User: I have two sequences and want to learn what makes a binder suit this target. The target is 5-carboxymethyl-2-hydroxymuconate Delta-isomerase from Saezia sanguinis, possibly a single domain of it:
Target: MPQVIVEYSNNLVSHKAFEPAKLVKAINQVLLESKVFQENDIKTLAHGNDVFAVGGPHANDKAEQAFIFCKVYILAGRSAEIKQQLKQATMQVLREQVKPVAGLEIQASADINDMERNLFMKETF
The starting binder is a nanobody:
Starting design: QVQLQESGGGLVQPGGSLRLSCAASGFTGYSPPIGWFRQAPGKEREFVAASSIFLGSTNYADSVKGRFTISTDNAKNTVYLQMNSLNSGDTAVYYCAARLLGFAVRTSPEDYNYWGQGTQVTVSS

Here is the predicted structure of the unmutated complex.
């Protein structure tokens, strides 16, 4: 563990704001360097979304709206300090990978989510 | 906005000491690896020392081991380089740098994303 899910609006890729394959590798590298996780347990996926809405009916009046959010799921029991550092490091990956684009307003977020240890199970086949 | 500001440089006699400071701002809730590099006239920027508070690790170039000590004050977001037993080979502009895409110390300038403006250290008899 961790299991990382990145969801983004496909207009980010259409505008060449970032490269999803590069982002998922960068997230894995940062998590590996933290020494909190075993290398083979780190999994990051990213989904591009064609159907999305940001805000209300006037949200796009001044700029086209886009989003990217990163949810990091870990087993419960890490300290608040460790979770704060992982959150900030993950957000820094988004800051470095996602380029500003004229006419595009991009909302980016990252969070750390504890999973209950007795409700999680993993096997290798 | 990430900002790094070096201070504490100056003129010192051989065998003397100086303490350099690197004040860091813009790293809300994140303690990235911080490194010191130096550049003498006509030479490439070279690694001096680096630390990672998160991992509790430090690294020193062979040429400064035993003479230089890197330390941190987390409350002030400041990294120090204590330089003892200085000689003419230590004359250079000293830069602090931050690595934002990881937790581990690196020794190549290319791994560091943000750089201070530098502070001059001159060792002369």
């Amino acid at each position: 563990m961790p299991q990382v899910i990145v969801e983004y609006s496909n207009n980010l890729v259409s505008h060449k704001a970032f490269e999803p394959a590069k982002l998922v590798k960068a997230i894995n590298q940062v998590l590996l360097e933290s020494k909190v996780f075993q290398e083979n347990d780190i999994k990051t996926l990213a989904h591009g979304n064609d159907v999305f809405a940001v805000g209300g009916p006037h949200a796009n009046d001044k700029a086209e709206q886009a989003f990217i959010f990163c949810k990091v799921y870990i087993l419960a029991g890490r300290s608040a300090e460790i979770k704060q550092q992982l959150k900030q490091a993950t957000m820094q990956v988004l800051r470095e990978q996602v380029k500003p684009v004229a006419g595009l307003e991009i909302q980016a977020s990252a969070d750390i989510n504890d999973m209950e240890r007795n409700l999680f199970m993993k096997e290798t086949f | 906005q990430v900002q790094l500001q070096e201070s504490g440089g100056g003129l010192v006699q051989p065998g003397g000491s100086l303490r350099l400071s690197c004040a860091a701002s813009g790293f809300t809730g994140y303690s990235p690896p911080i490194g010191w590099f130096r550049q003498a006239p006509g030479k490439e920027r070279e690694f001096v020392a680096a630390s990672s508070i998160f991992l509790g690790s430090t690294n020193y170039a062979d040429s400064v081991k035993g003479r230089f000590t890197i330390s941190t004050d987390n409350a002030k977001n400041t990294v120090y380089l204590q330089m003892n037993s200085l000689n003419s080979g230590d004359t250079a502009v000293y830069y602090c740098a931050a690595r934002l895409l990881g937790f581990a110390v690196r020794t190549s300038p290319e791994d560091y994303n943000y750089w201070g403006q530098g502070t001059q250290v001159t060792v002369s008899s």
Where does the binder sit, and how solid is the evidence?

Advisor: Everything here, structures and binding effects alike, is computed; none of it has been measured. Residues are numbered sequentially along each chain as shown.

The modelled site on the target is mostly helical. One stretch supplies Q29, V30, E33 and S34, with K35 and V36 in the loop after it. Another supplies I82, Q84, Q85, L86, Q88, A89, Q92, V93 and E96. So there are greasy patches (V30, A89, V93), many polar glutamines, and two acids, E33 and E96.

On the binder, CDR1 places Y30 against the target's Q88 and A89, while the backbones of T28 and S31 hydrogen-bond to Q88 and Q85. In CDR2, F54 lies on S34 and Q85, and L55 on S34 and K35. CDR3 does the most: F103 is buried among V30, E33, S34, Q85, L86 and A89, R99 and R106 form salt bridges with E33, and L100 and L101 rest on Q92, L101 also reaching E96.

User: Start with CDR1. Y30 covers the target's Q88 and A89. Does Y30I sacrifice predicted binding strength?

Advisor: Yes, the prediction is that strength is sacrificed, so the starting design stays the current lead. The model can't place I30 reliably, so its new contacts are unknown. Isoleucine is greasy but has no aromatic ring and is smaller than tyrosine, which probably leaves Q88 and A89 less well covered.

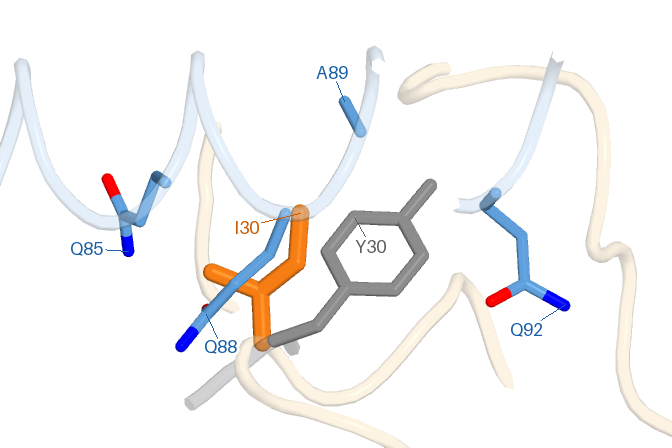
Y30I in close-up, with the old side chain in gray, the new one in orange and the target's Q85, Q88, A89 and Q92 in blue. The close-ups each come from a single predicted structure, whose polar contacts are dashed; the text counts only contacts that most of the models share.

User: Next, CDR3. G102 has only slight contact with the target's V30 and E33. Assess whether the G102P variant is likely to gain or lose affinity for the target.

Advisor: Likely to lose affinity, by this prediction, and the lead is unchanged. No trustworthy position emerges for P102. Proline is much stiffer than glycine, so the loop may no longer adopt the shape that its neighbours need.

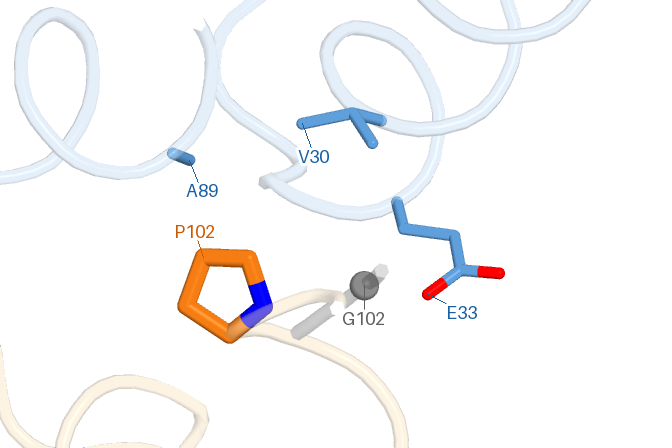
G102P, with the variant laid onto the earlier design's pose, near the target's V30, E33 and A89.

User: In CDR2, L55 rests on the target's S34 and K35. Is predicted binding enhanced by the L55R variant?

Advisor: No, it is predicted to be diminished, and L55 stays. The placement of R55 is too uncertain to read contacts from. A likely problem is charge: arginine and the target's K35 are both positive.

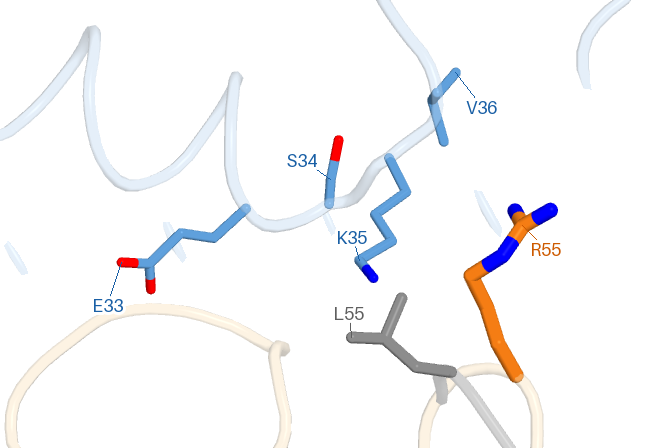
L55R beside the target's E33, S34, K35 and V36.

User: Its neighbour F54 sits against the target's S34 and Q85. Suppose F54H were present. Would this binder become a poorer binder of the target?

Advisor: Yes, a poorer one, according to the model. The lead keeps F54. H54 has no dependable placement. Histidine is still aromatic, but it is smaller and more polar than phenylalanine, so it probably fills this spot less well.

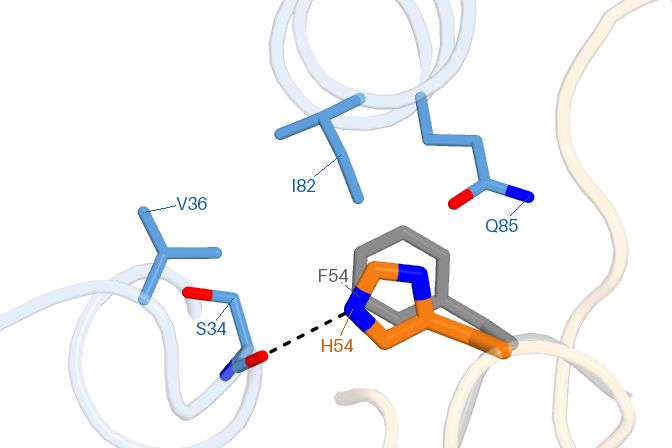
F54H near the target's S34, V36, I82 and Q85.

User: Back to Y30, still over Q88 and A89 in the current lead. True or false: compared with that lead, Y30N changes predicted binding very little.

Advisor: False; predicted binding deteriorates, and Y30 remains. N30 can't be positioned with confidence. Asparagine could in principle hydrogen-bond with the glutamines nearby, but it is small and has no ring, and polarity alone doesn't appear to make up for that.

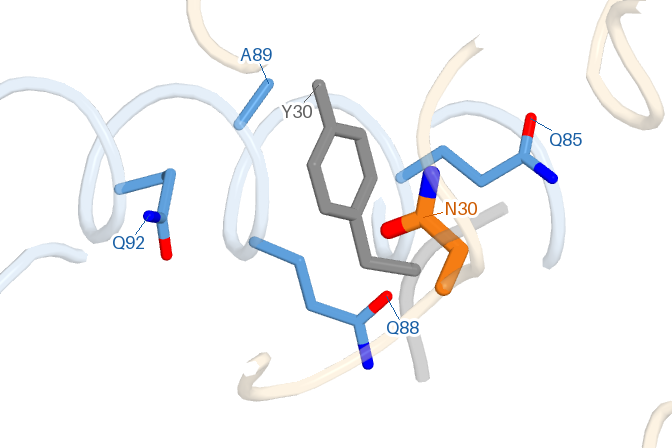
Y30N facing the target's Q85, Q88, A89 and Q92.

User: Next door, S31 uses its backbone to hydrogen-bond to the target's Q85. Does S31N sacrifice predicted strength?

Advisor: No, predicted strength is preserved, at about the level of the lead, so the mutation isn't carried forward. N31 keeps the backbone hydrogen bond, and its side chain now also rests against Q85. Since the main contact comes from the backbone, a modest polar swap is probably easy to absorb. The extra contact brings no predicted gain.

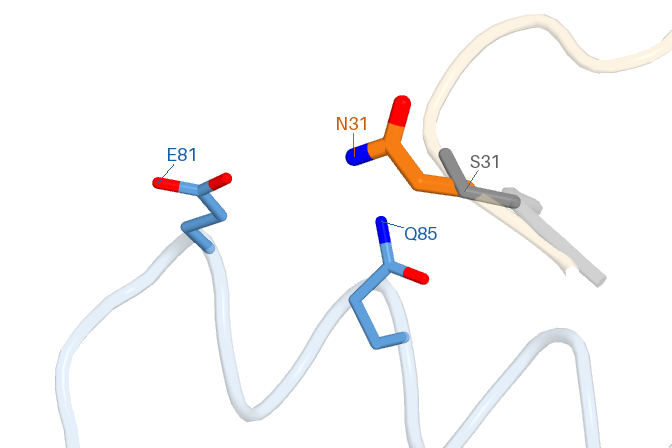
S31N near the target's E81 and Q85.

User: A104, in CDR3, has a backbone hydrogen bond to the target's E33. Is the A104F variant likely to gain or lose affinity?

Advisor: Likely to lose it, the model suggests, and A104 stays in the lead. F104 gets no reliable pose. Phenylalanine is far bulkier than alanine, and that bulk may not fit where the backbone comes close to E33.

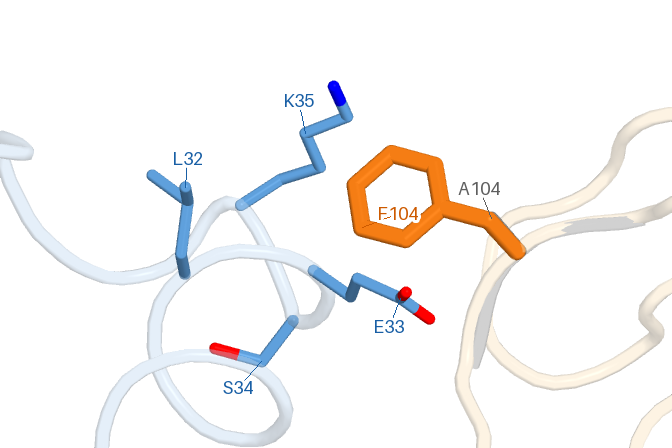
A104F, with the variant laid onto the earlier design's pose, near the target's L32, E33, S34 and K35.

User: R106 forms a salt bridge with that same E33. Is predicted binding enhanced by the R106D variant?

Advisor: No, diminished in the prediction; the lead keeps R106. The model is unsure where D106 goes, but the charge argument is simple. The mutation swaps a positive side chain for a negative one near a negative target residue, so an attraction is lost and repulsion probably replaces it.

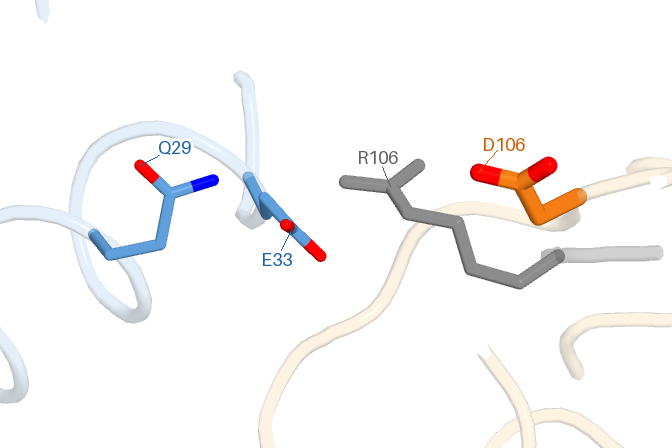
R106D opposite the target's Q29 and E33.

User: Return to G102, which lightly meets V30 and E33. Suppose G102E were present. Would the binder become a poorer one?

Advisor: Yes, a poorer one is expected, and G102 is retained. E102 lacks a confident placement. It adds both bulk and a negative charge close to the target's E33, and either could plausibly hurt.

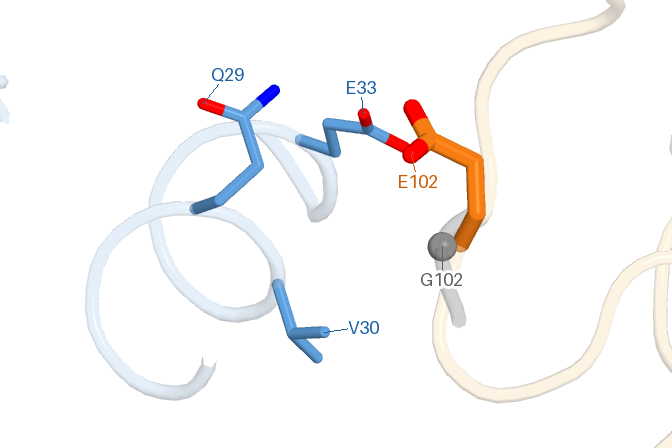
G102E, with the variant laid onto the earlier design's pose, near the target's Q29, V30 and E33.

User: F54 again, with its contacts to S34 and Q85. True or false: compared with the current lead, F54V changes predicted binding very little.

Advisor: False; it is predicted to deteriorate, so F54 stays. V54 has no settled position in the model. Valine is greasy, as phenylalanine is, but much smaller. Together with F54H, this suggests the spot favors a side chain that is both large and greasy.

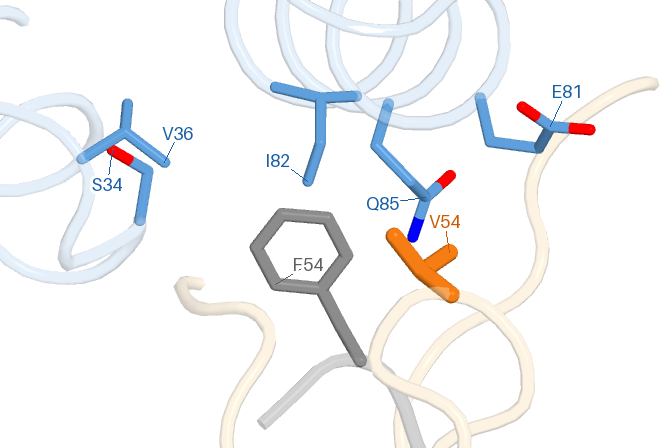
F54V near the target's S34, V36, E81, I82 and Q85.

User: One more at Y30, which covers Q88 and A89. Does Y30E sacrifice predicted strength?

Advisor: Yes, the model expects a loss of strength, and the lead is unchanged. E30 can't be placed reliably. Glutamate brings charge but no aromatic ring. Greasy, polar and charged replacements have now all fared worse here, which points to the tyrosine ring itself as the useful feature.

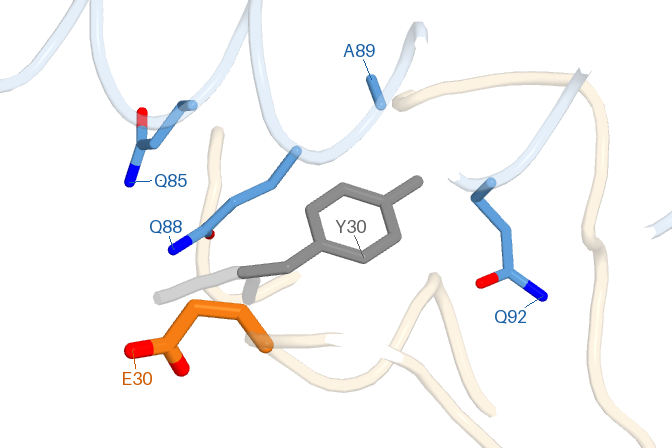
Y30E facing the target's Q85, Q88, A89 and Q92.

User: Late in CDR3, Y114 has no steady contact with the target. Is the Y114N variant likely to gain or lose affinity?

Advisor: Likely neither; predicted affinity about holds, and Y114 stays in the lead. N114 has no steady target contact either, which fits the small effect. Elsewhere, the backbone of the binder's G29 gains a hydrogen bond to Q85, while Y30 loses its contact with A89.

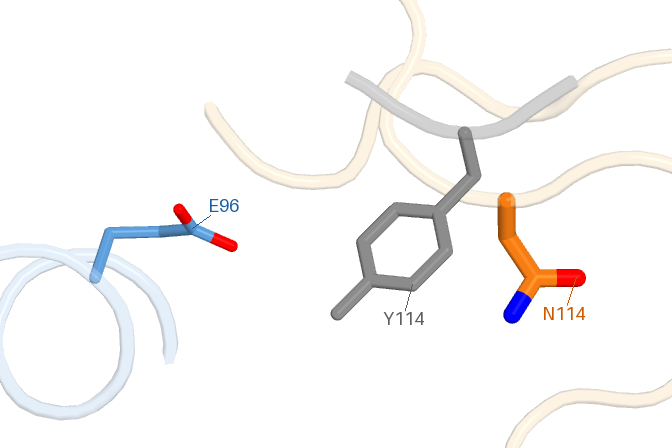
Y114N near the target's E96.

User: L101 sits on the target's Q92 and E96. Is predicted binding enhanced by the L101A variant?

Advisor: No, it is essentially unaltered in the prediction, so L101 is kept. The smaller A101 touches Q92 and V93. The binder's N113 gains a hydrogen bond to E96, but Y30 loses A89 and A104 loses its backbone hydrogen bond to E33. These gains and losses may roughly cancel.

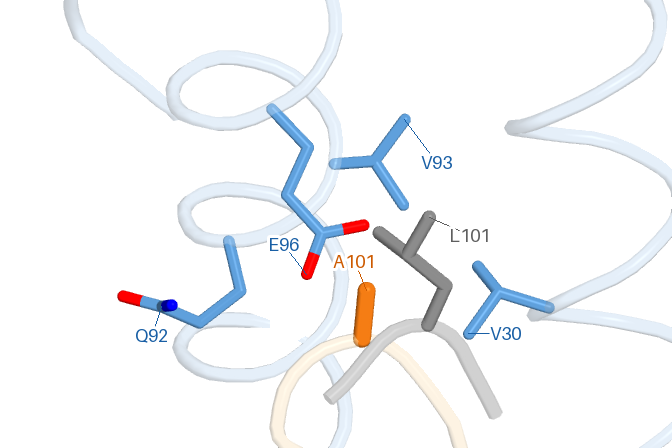
L101A near the target's V30, Q92, V93 and E96.

User: Back to L55, on S34 and K35. Suppose L55I were present. Would this binder become a poorer binder?

Advisor: No, a better one, by prediction. L55I is carried forward, and the design containing it becomes the current lead. I55 touches the same two residues, S34 and K35, so the listed contacts don't explain the gain. What can be said is that the side chain stays greasy and uncharged beside K35, unlike in L55R.

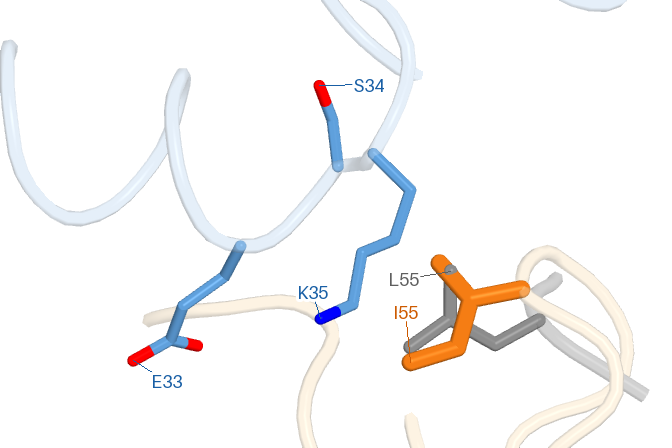
L55I beside the target's E33, S34 and K35.

User: With I55 in place, L101 is seen touching only E96. True or false: compared with this new lead, L101P changes predicted binding very little.

Advisor: False; predicted binding improves, and by a large margin. L101P joins L55I in the current lead. P101 touches Q92, V93 and E96. Y30 now reaches Q92 as well, and Y114 gains a hydrogen bond to E96, while F103 gives up L86. Proline's stiffness may help hold the loop in a favorable shape, though that is an inference.

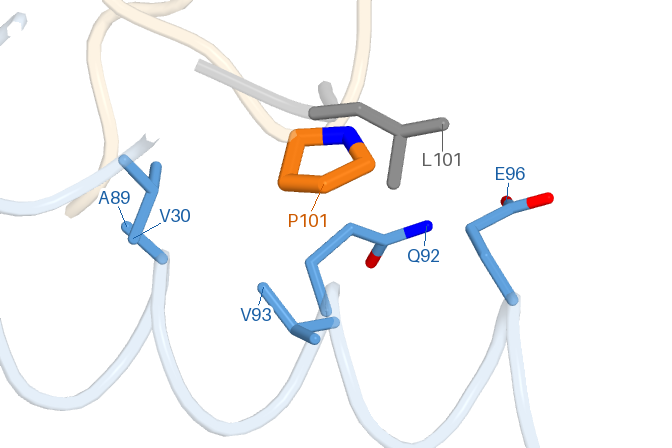
L101P near the target's V30, A89, Q92, V93 and E96.

User: Next to P101, G102 still only grazes V30 and E33. Does G102L sacrifice predicted strength in this lead?

Advisor: Yes, strength is predicted to fall, so G102 remains. This time the new residue is placed, and L102 touches Q29, V30 and E33, more than glycine did. P101 also gains V30. But P101 loses E96, Y30 loses Q92 and F54 loses V36. The added bulk may disturb the neighbours, so local contact gained here doesn't mean a better binder overall.

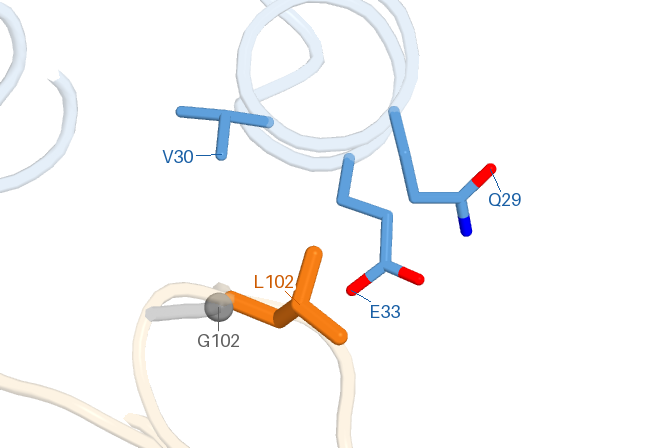
G102L near the target's Q29, V30 and E33.

User: Finally, P101 itself, which lies against Q92, V93 and E96. Is the P101R variant likely to gain or lose affinity?

Advisor: Likely to lose affinity, and heavily, in the model's view; P101 stays. R101 has no confident pose. A positive charge might seem suited to the acidic E96, but arginine is long and flexible where proline is compact and stiff, and any attraction to E96 evidently doesn't compensate in the prediction.

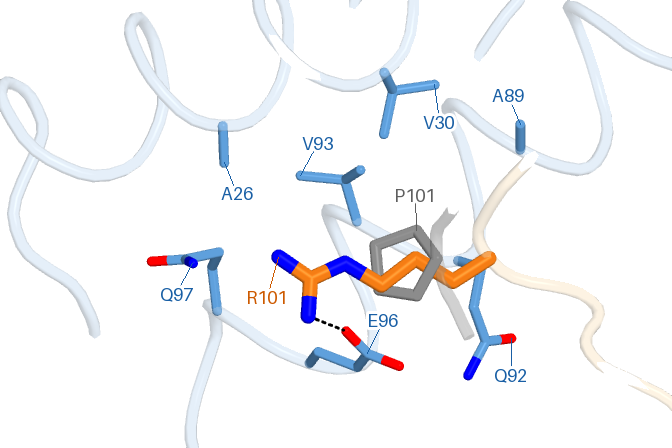
P101R near the target's A26, V30, A89, Q92, V93, E96 and Q97.

User: So which design comes out best overall?

Advisor: The one carrying L55I and L101P, predicted to bind far better than the start, with moderate confidence in its modelled interface.
Final design: QVQLQESGGGLVQPGGSLRLSCAASGFTGYSPPIGWFRQAPGKEREFVAASSIFIGSTNYADSVKGRFTISTDNAKNTVYLQMNSLNSGDTAVYYCAARLPGFAVRTSPEDYNYWGQGTQVTVSS

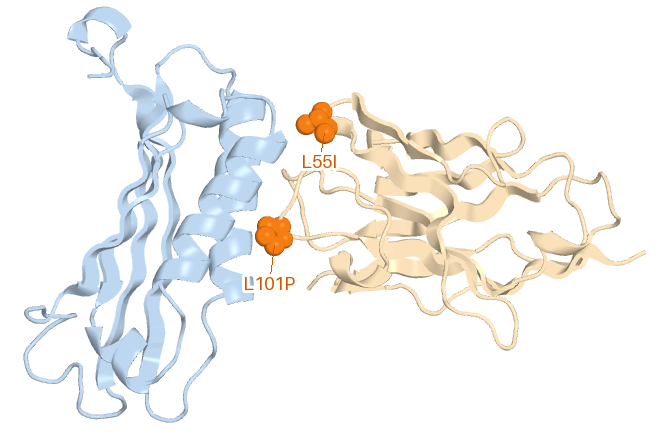
The whole final complex, with the target in pale blue, the binder in pale orange and the side chains that differ from the start, I55 and P101, as orange spheres.

User: What does this target want from a binder, then?

Advisor: The predictions favor the following, and whether any of these designs really binds is unknown.

Over the target's Q88, A89 and Q92, keep an aromatic side chain at position 30; isoleucine, asparagine and glutamate all fared worse than tyrosine. Against S34, V36, I82 and Q85, keep a large, greasy one at 54, since neither histidine nor valine matched phenylalanine. At 55, beside K35, use a greasy residue, with isoleucine ahead of leucine, and avoid positive charge.

Near Q92, V93 and E96, proline is the standout at 101. Alanine was about level with leucine when tried before L55I, and arginine was far worse than proline. Leave 102 as glycine, because proline, glutamate and leucine all hurt there.

Around the acidic E33, keep R106 positive and A104 small, though each rests on a single mutation. R99 and F103 also make prominent contacts with this region, but they were never varied, so their importance is only inferred. Position 31 tolerated asparagine. So did 114, but that was before Y114 gained its hydrogen bond to E96, so its tolerance in the final design is an open question.